# An antibody Fv against the helical face of ParE

A glutamate surrounded by antibody arginines was the most distinctive residue of this site on the bacterial plasmid stabilization system protein ParE. All structures and effects described here came from computation rather than experiment.

Target sequence: MAYNVRIMEKAEQDLSEIVTYFTDKLCNPKAAESLLEEFLEEKNNISDNPYMYPLSNDSVLQSEGYHRFLFKKNYIALYLIDDNEKEVYIMRIFYAKRDYANLI

Starting Fv: VH: EVQLVQSGAEVKKPGESLKISCKGSGYDFTSYRIGWVRQMPGKGLEWMGIIDPGRSRIRYSPSFQGQVTISADKSITTAYLQWSSLKASDTAMYYCARGLSPNSYEFDYWGQGTLVTVSS VL: DIVMTQTPLSSPVTLGQPASISCRSSQSLSFGGFTTYLSWLQQRPGQPPRLLIYKASNRYSGVPDRFSGSGAGTDFTLKISRVEAEDVGVYYCMQNLDQPPTFGGGTKVEIK

Here is the predicted structure of the unmutated complex.
Amino acid sequence: MAYNVRIMEKAEQDLSEIVTYFTDKLCNPKAAESLLEEFLEEKNNISDNPYMYPLSNDSVLQSEGYHRFLFKKNYIALYLIDDNEKEVYIMRIFYAKRDYANLI
Amino acid sequence: EVQLVQSGAEVKKPGESLKISCKGSGYDFTSYRIGWVRQMPGKGLEWMGIIDPGRSRIRYSPSFQGQVTISADKSITTAYLQWSSLKASDTAMYYCARGLSPNSYEFDYWGQGTLVTVSS
Amino acid sequence: DIVMTQTPLSSPVTLGQPASISCRSSQSLSFGGFTTYLSWLQQRPGQPPRLLIYKASNRYSGVPDRFSGSGAGTDFTLKISRVEAEDVGVYYCMQNLDQPPTFGGGTKVEIK
């Protein structure tokens, strides 16, 4: 049975900021569109199987149960799984080379 | 030129099995999704499910999960929709449609349709 | 599931006059503060559906410029600036944001 995937408010905000970077700073709306399509596909994938992607490499995030997936090469989404409610919560989205463990 | 060519009309009895086909040509078959859409006589469109032949992933609408099987054969660029036991309520037109881009659920090319009639 | 509601159910139009079709979704189809996942399809009598508009306002290749789409959030409109005889058929909106994708109930455009 598929999990219900919720994009939490702060993750929506993170994603919007990334899109604005592509459209405004890079002047590349096609890349922004591609990024969103890749994110939505990964959202569908973790709805089908939330355990398909590993726990975070950061020891604190790993101990708190954060899983991660990459999209558009350089972006990471961090998510938590609630097996009892069959829900997945996408908590944050960062540029993958950022020190994001301290920004949670 | 991108084309989706479906198998011909079927007249069946309740309880019979059926497998209808959708052959894609003019594009890289494994790079695009193929969806199936039902249109009951005089009614609107219903999304049934979708297959990604390149990733071997299938998604069904909850309304059709367990009612039909979607599959594909990459070697002959063909997607399939099949029933193990038809019901009279399966009488409908069935369309296949291709995604607009590799990760898209928006449909740009549509097959001509396969009319399935199930009557006793 | 996202519910898509179309109005009117039927739109009789005099040749050469404009037509306007509305579609409302039960939740926003805008995503990432940027893209809106709404398509418009045309189904002429006896034919398969055909894509007219994707992402709310983008006209698909080969679609005449008398067709235009607009809207964001939950309210969308398809306009035909001057209806021609070949425009007779049923028009459907479709959302592609959430699984499963869902269609509106359709709007029949006919010549009066």

Numbering is sequential along each chain. Antibody residues carry the prefix VH or VL, and unprefixed residues belong to ParE.

That glutamate, E41, formed salt bridges with VH R33, VH R57 and VH R59 in an acidic stretch that included E37 and D48. Beside it, VL F31 and VL F34 covered a hydrophobic patch containing L15, V19, L36, F39 and L40. Each variant was made from the running best, initially this Fv, and compared with it.

## The acidic stretch and the neighbouring hydrophobic patch

VH R57G together with VL G32Y was predicted to be strongly deleterious. The arginine had paired with E41 and hydrogen-bonded to N45, while VL G32 had only grazed S16, V19 and L36. The variant yielded no reliable complex, so lost charge pairing and crowding by the tyrosine remained possibilities that could not be told apart.

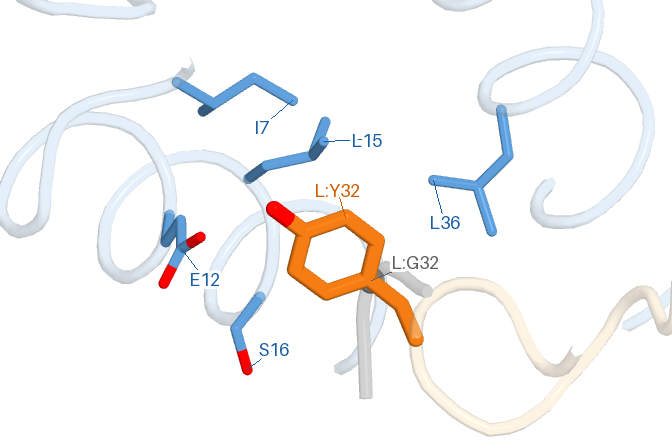
VL G32Y near I7, E12, L15, S16 and L36, with the old side chain in gray, the new one in orange and target residues in blue. Each close-up shows one of several predicted models, with close polar atoms joined by dashes; the text goes by what most predictions agree on, which may be fewer bonds.

VL L97R made binding less likely, by the model. The leucine in CDR-L3 had rested against L40, which the arginine hardly reached, and the adjacent VL D98 lost its salt bridge to K43. A charged side chain was probably a poor partner for the target's leucine.

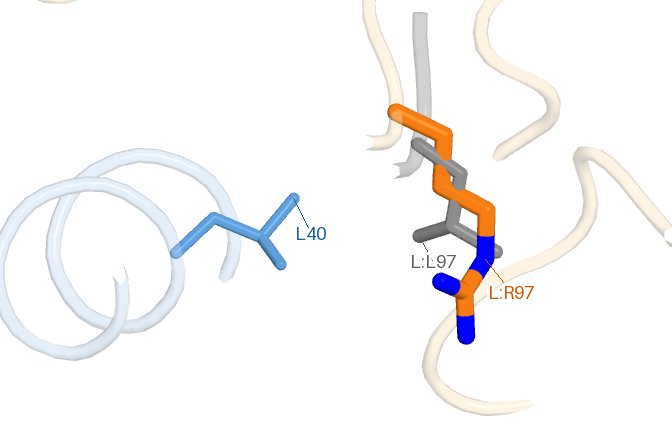
VL L97R beside L40.

The variant combining VH N103Y and VL G32M was predicted to bind more tightly and became the running best. In CDR-H3, the asparagine had just brushed E37 and E38, whereas the tyrosine lay against both and against E41. In CDR-L1, methionine packed against E12, L15 and S16, where glycine had offered no side chain. The added packing apparently outweighed the loss of the VL F34 contact with P29 and the VL D98 bridge to K43, although neither mutation could be credited alone.

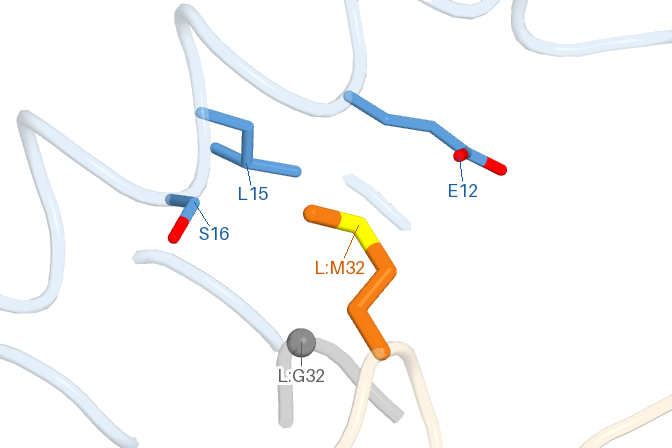
VL G32M with E12, L15 and S16, the earlier binder superimposed on the new pose.

## The VH loops along the acidic stretch

VH Y103R was predicted to be harmful. Arginine replaced the tyrosine's broad packing with salt bridges to E38 and E41, but VH R59 and VH Y105 lost their polar bonds to E41, and VH S101 lost its hydrogen bond to E37. The acidic VH D52 also came close to E41. A complementary charge thus seemed to cost more than it gave by disturbing the surrounding network.

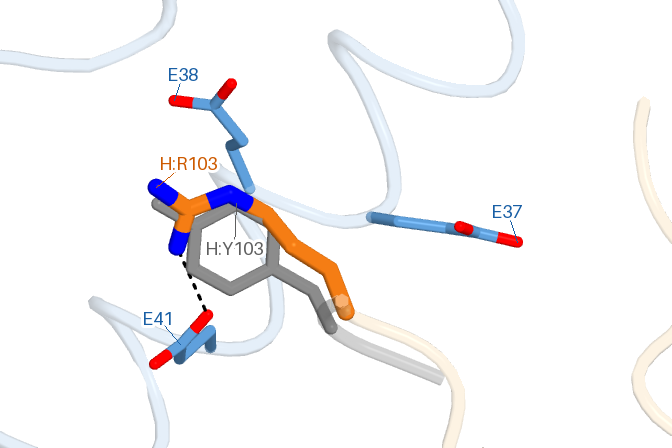
VH Y103R with E37, E38 and E41.

Introducing VH S104K and VH Y105R together weakened predicted binding. The serine had skimmed E37, and the lysine found no lasting partner. The arginine leaned on E37 and L40 but gave up the tyrosine's hydrogen bond to E41. VH R59 also lost its hold on E41, N44 and N45, which new hydrogen bonds from VH R33 to N45 and VH R59 to S47 apparently did not offset.

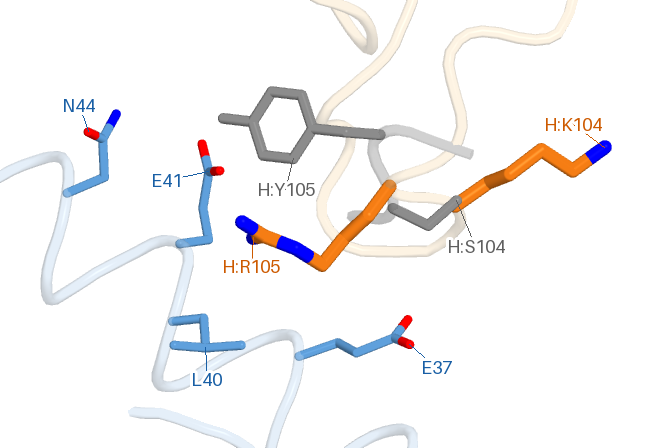
VH S104K and VH Y105R near E37, L40, E41 and N44.

VH G54A was predicted to be neutral and was not kept. Neither residue made a persistent target contact from this CDR-H2 position. Some packing appeared elsewhere, including VL M32 against L36, without changing the outcome.

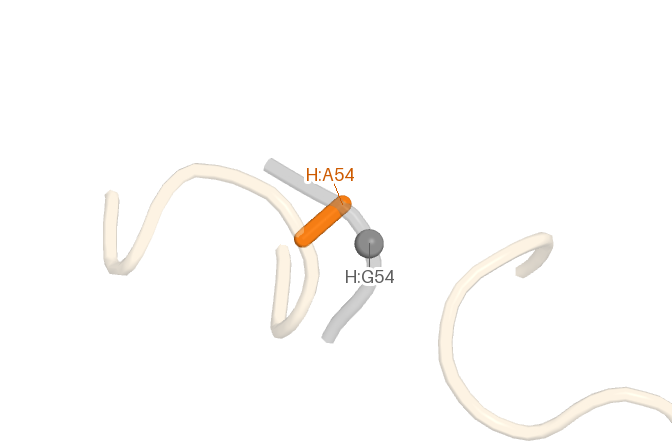
VH G54A, with no target residue near enough to show.

## CDR-H2 and the VL loops on either side of the site

With VH R59Y and VL F34N, the Fv was far less likely to bind, by the model. The arginine had bridged E41 and D48, packed against N44 and hydrogen-bonded to N45, while the phenylalanine had covered V19 and L36. No dependable pose emerged. Removing a charge from the acidic stretch or placing a polar amide on the hydrophobic patch could each have been responsible.

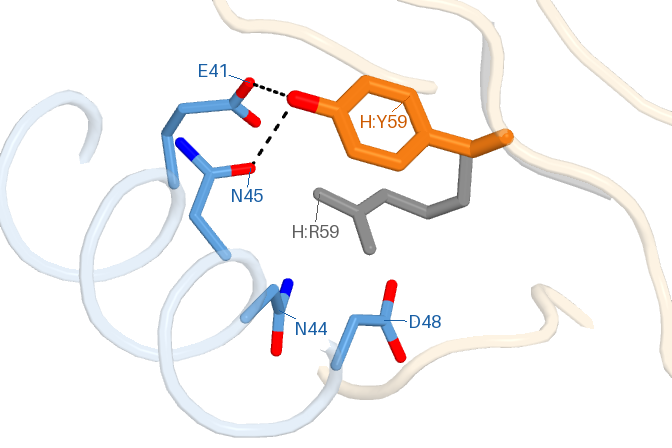
VH R59Y with E41, N44, N45 and D48.

VL M32K, on its own, was predicted to be highly deleterious. Methionine had lain against E12, L15 and S16, and the lysine variant could not be placed on ParE with confidence. Although E12 offered an opposite charge, the position faced L15 as well, and the cost of partly burying a charged amine was a plausible explanation.

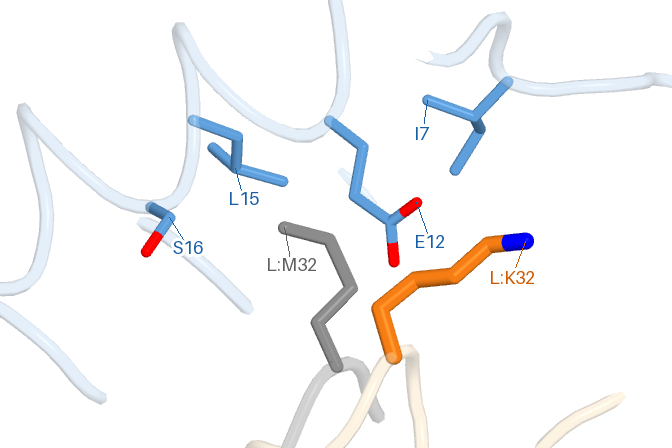
VL M32K near I7, E12, L15 and S16.

Weaker binding was predicted for VL F31W. Phenylalanine had nestled among I7, L15, L36, F39 and L40, and tryptophan retained all but I7. Although VL M32 gained packing against L36 and VL F34 against P29, the result suggested that this hydrophobic cluster suited the smaller ring.

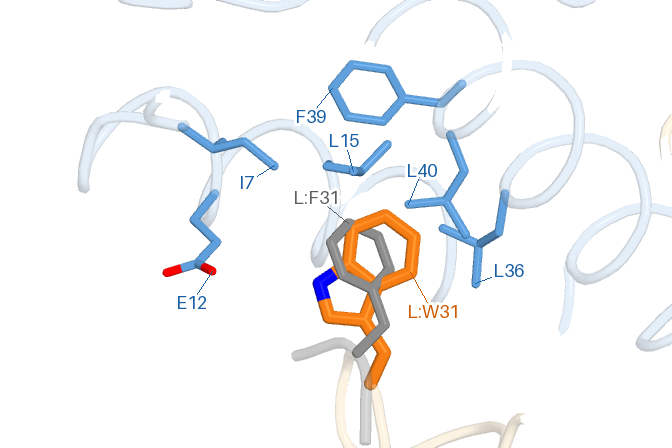
VL F31W among I7, E12, L15, L36, F39 and L40.

The mutation VH R57K was predicted to be harmless, though it brought no gain and was not adopted. In the running best, this arginine no longer bridged E41 and only brushed N45, M52 and Y53. Lysine made a hydrogen bond to N45, and either basic residue seemed acceptable at what had become a peripheral position.

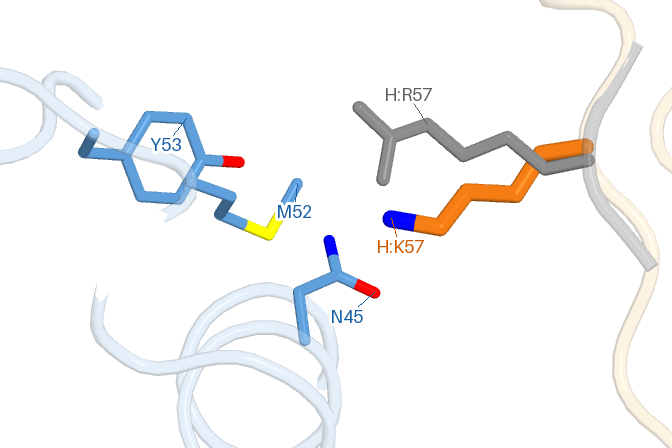
VH R57K beside N45, M52 and Y53.

VL F34L left the Fv about as likely to bind, by the model, so the phenylalanine stayed. The ring had covered V19 and L36, while leucine lay against A32, E33 and L36, and VL M32 exchanged its E12 contact for one with L36. Hydrophobic cover here apparently did not require an aromatic ring.

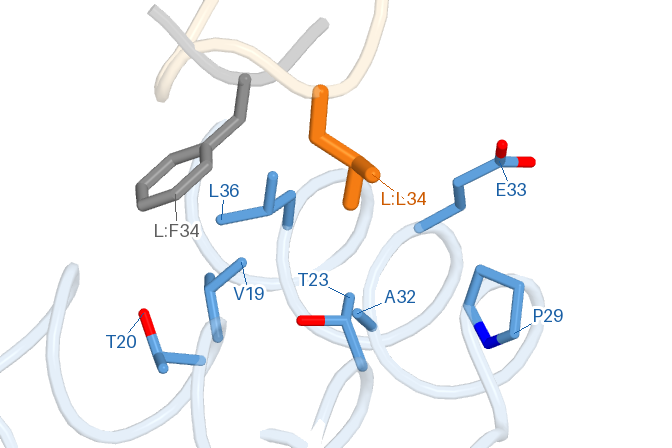
VL F34L near V19, T23, P29, A32, E33 and L36.

The conservative mutation VL Q99N was predicted to be deleterious. Glutamine had packed against N44, but asparagine, with the same amide on a chain shorter by a methylene, scarcely touched it. Reach was the likely difference.

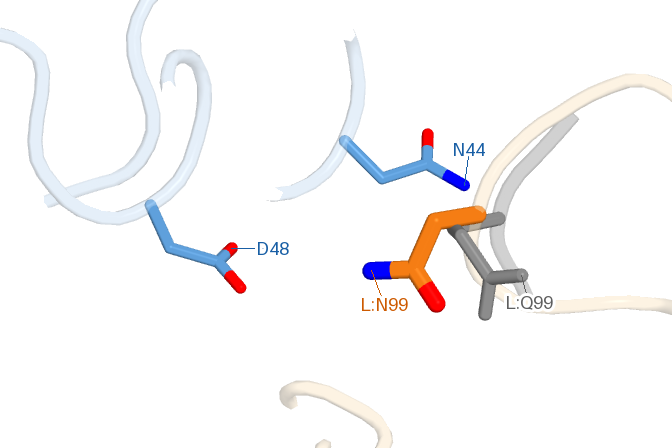
VL Q99N with N44 and D48.

## CDR-H3, CDR-L1 and CDR-H1 across the helical face

Pairing VH S104N with VH Y105F was predicted to weaken binding greatly. Asparagine grazed E37 much as serine had, while phenylalanine lacked the hydroxyl that had bonded to E41 and merely brushed N44. VH S101 lost its hydrogen bond to E37, and VH D52 approached the like-charged E41. New VL contacts with E33 and E37, and the departure of VH E106 from E37, did not compensate. The missing hydroxyl was a reasonable suspect, but VH Y105 was never mutated alone.

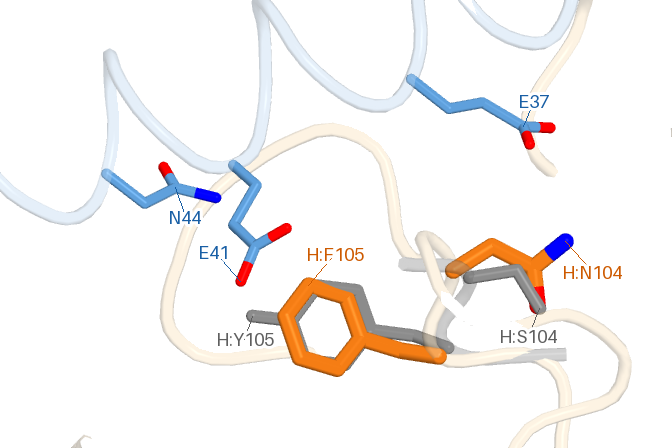
VH S104N and VH Y105F near E37, E41 and N44.

VL M32I was predicted to be beneficial and was carried forward. Where methionine had extended toward E12, L15 and S16, isoleucine settled against L15, V19 and L36. Its branched side chain thus traded polar neighbours for hydrophobic ones, probably a better match for a nonpolar residue.

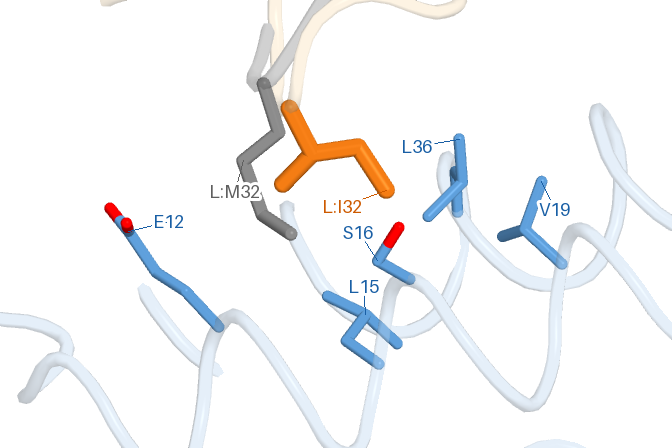
VL M32I with E12, L15, S16, V19 and L36.

VH R33F made binding more likely, by the model, and joined the running best. The arginine's salt bridge to E41 gave way to a ring packed against that residue, and VH Y105 gained packing there too. Glutamate has methylene groups as well as a carboxylate. With VH R59 already supplying a countercharge, covering the side chain may have been worth more than another ion pair.

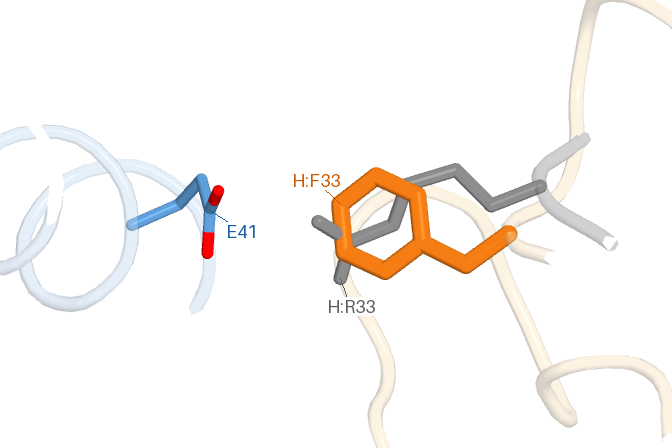
VH R33F beside E41.

A neutral effect was predicted for VH S101G, and the serine was retained. Its hydrogen bond to E37 disappeared, and glycine made no lasting contact, while VH R57 gained a hydrogen bond to N45. Either the serine's bond contributed little or the new one balanced its loss.

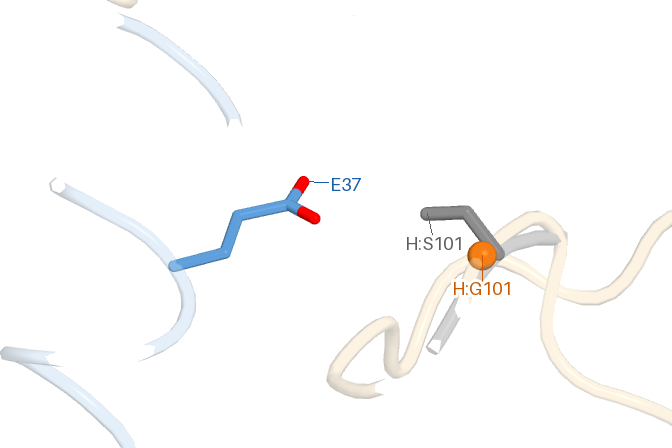
VH S101G beside E37.

## The interface as a whole

The best design overall carried VH R33F, VH N103Y and VL G32I, the last reached by way of methionine. It was predicted to bind much more tightly than the starting Fv, with a confidently modelled interface.

Final Fv: VH: EVQLVQSGAEVKKPGESLKISCKGSGYDFTSYFIGWVRQMPGKGLEWMGIIDPGRSRIRYSPSFQGQVTISADKSITTAYLQWSSLKASDTAMYYCARGLSPYSYEFDYWGQGTLVTVSS VL: DIVMTQTPLSSPVTLGQPASISCRSSQSLSFIGFTTYLSWLQQRPGQPPRLLIYKASNRYSGVPDRFSGSGAGTDFTLKISRVEAEDVGVYYCMQNLDQPPTFGGGTKVEIK

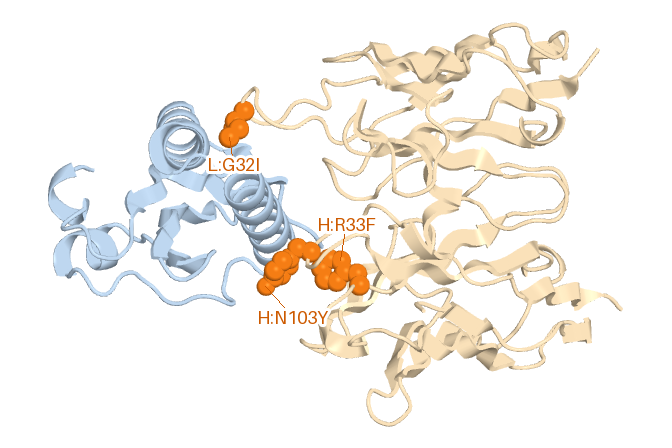
The final complex, with ParE in pale blue, the Fv in pale orange and the side chains changed by VH R33F, VH N103Y and VL G32I as orange spheres.

On ParE's hydrophobic patch, the predictions favored nonpolar side chains of fitting shape: phenylalanine over tryptophan at VL 31, isoleucine at VL 32 against L15, V19 and L36, phenylalanine or leucine at VL 34, and leucine at VL 97 against L40. Nearby, VL 99 did better with glutamine's reach to N44.

Along the acidic stretch, they favored aromatic packing from VH F33 and VH Y103 around a retained polar network, with VH R59 bridging E41 and D48 and VH Y105 hydrogen-bonding to E41. Support for keeping those last two came only from paired mutations. VH 54, VH 57 and VH 101 tolerated modest changes.

The predictions argued against putting positive charge on the hydrophobic patch, adding basic residues to CDR-H3 simply because the target was acidic, and making changes that disrupted the polar network or brought VH D52 close to E41.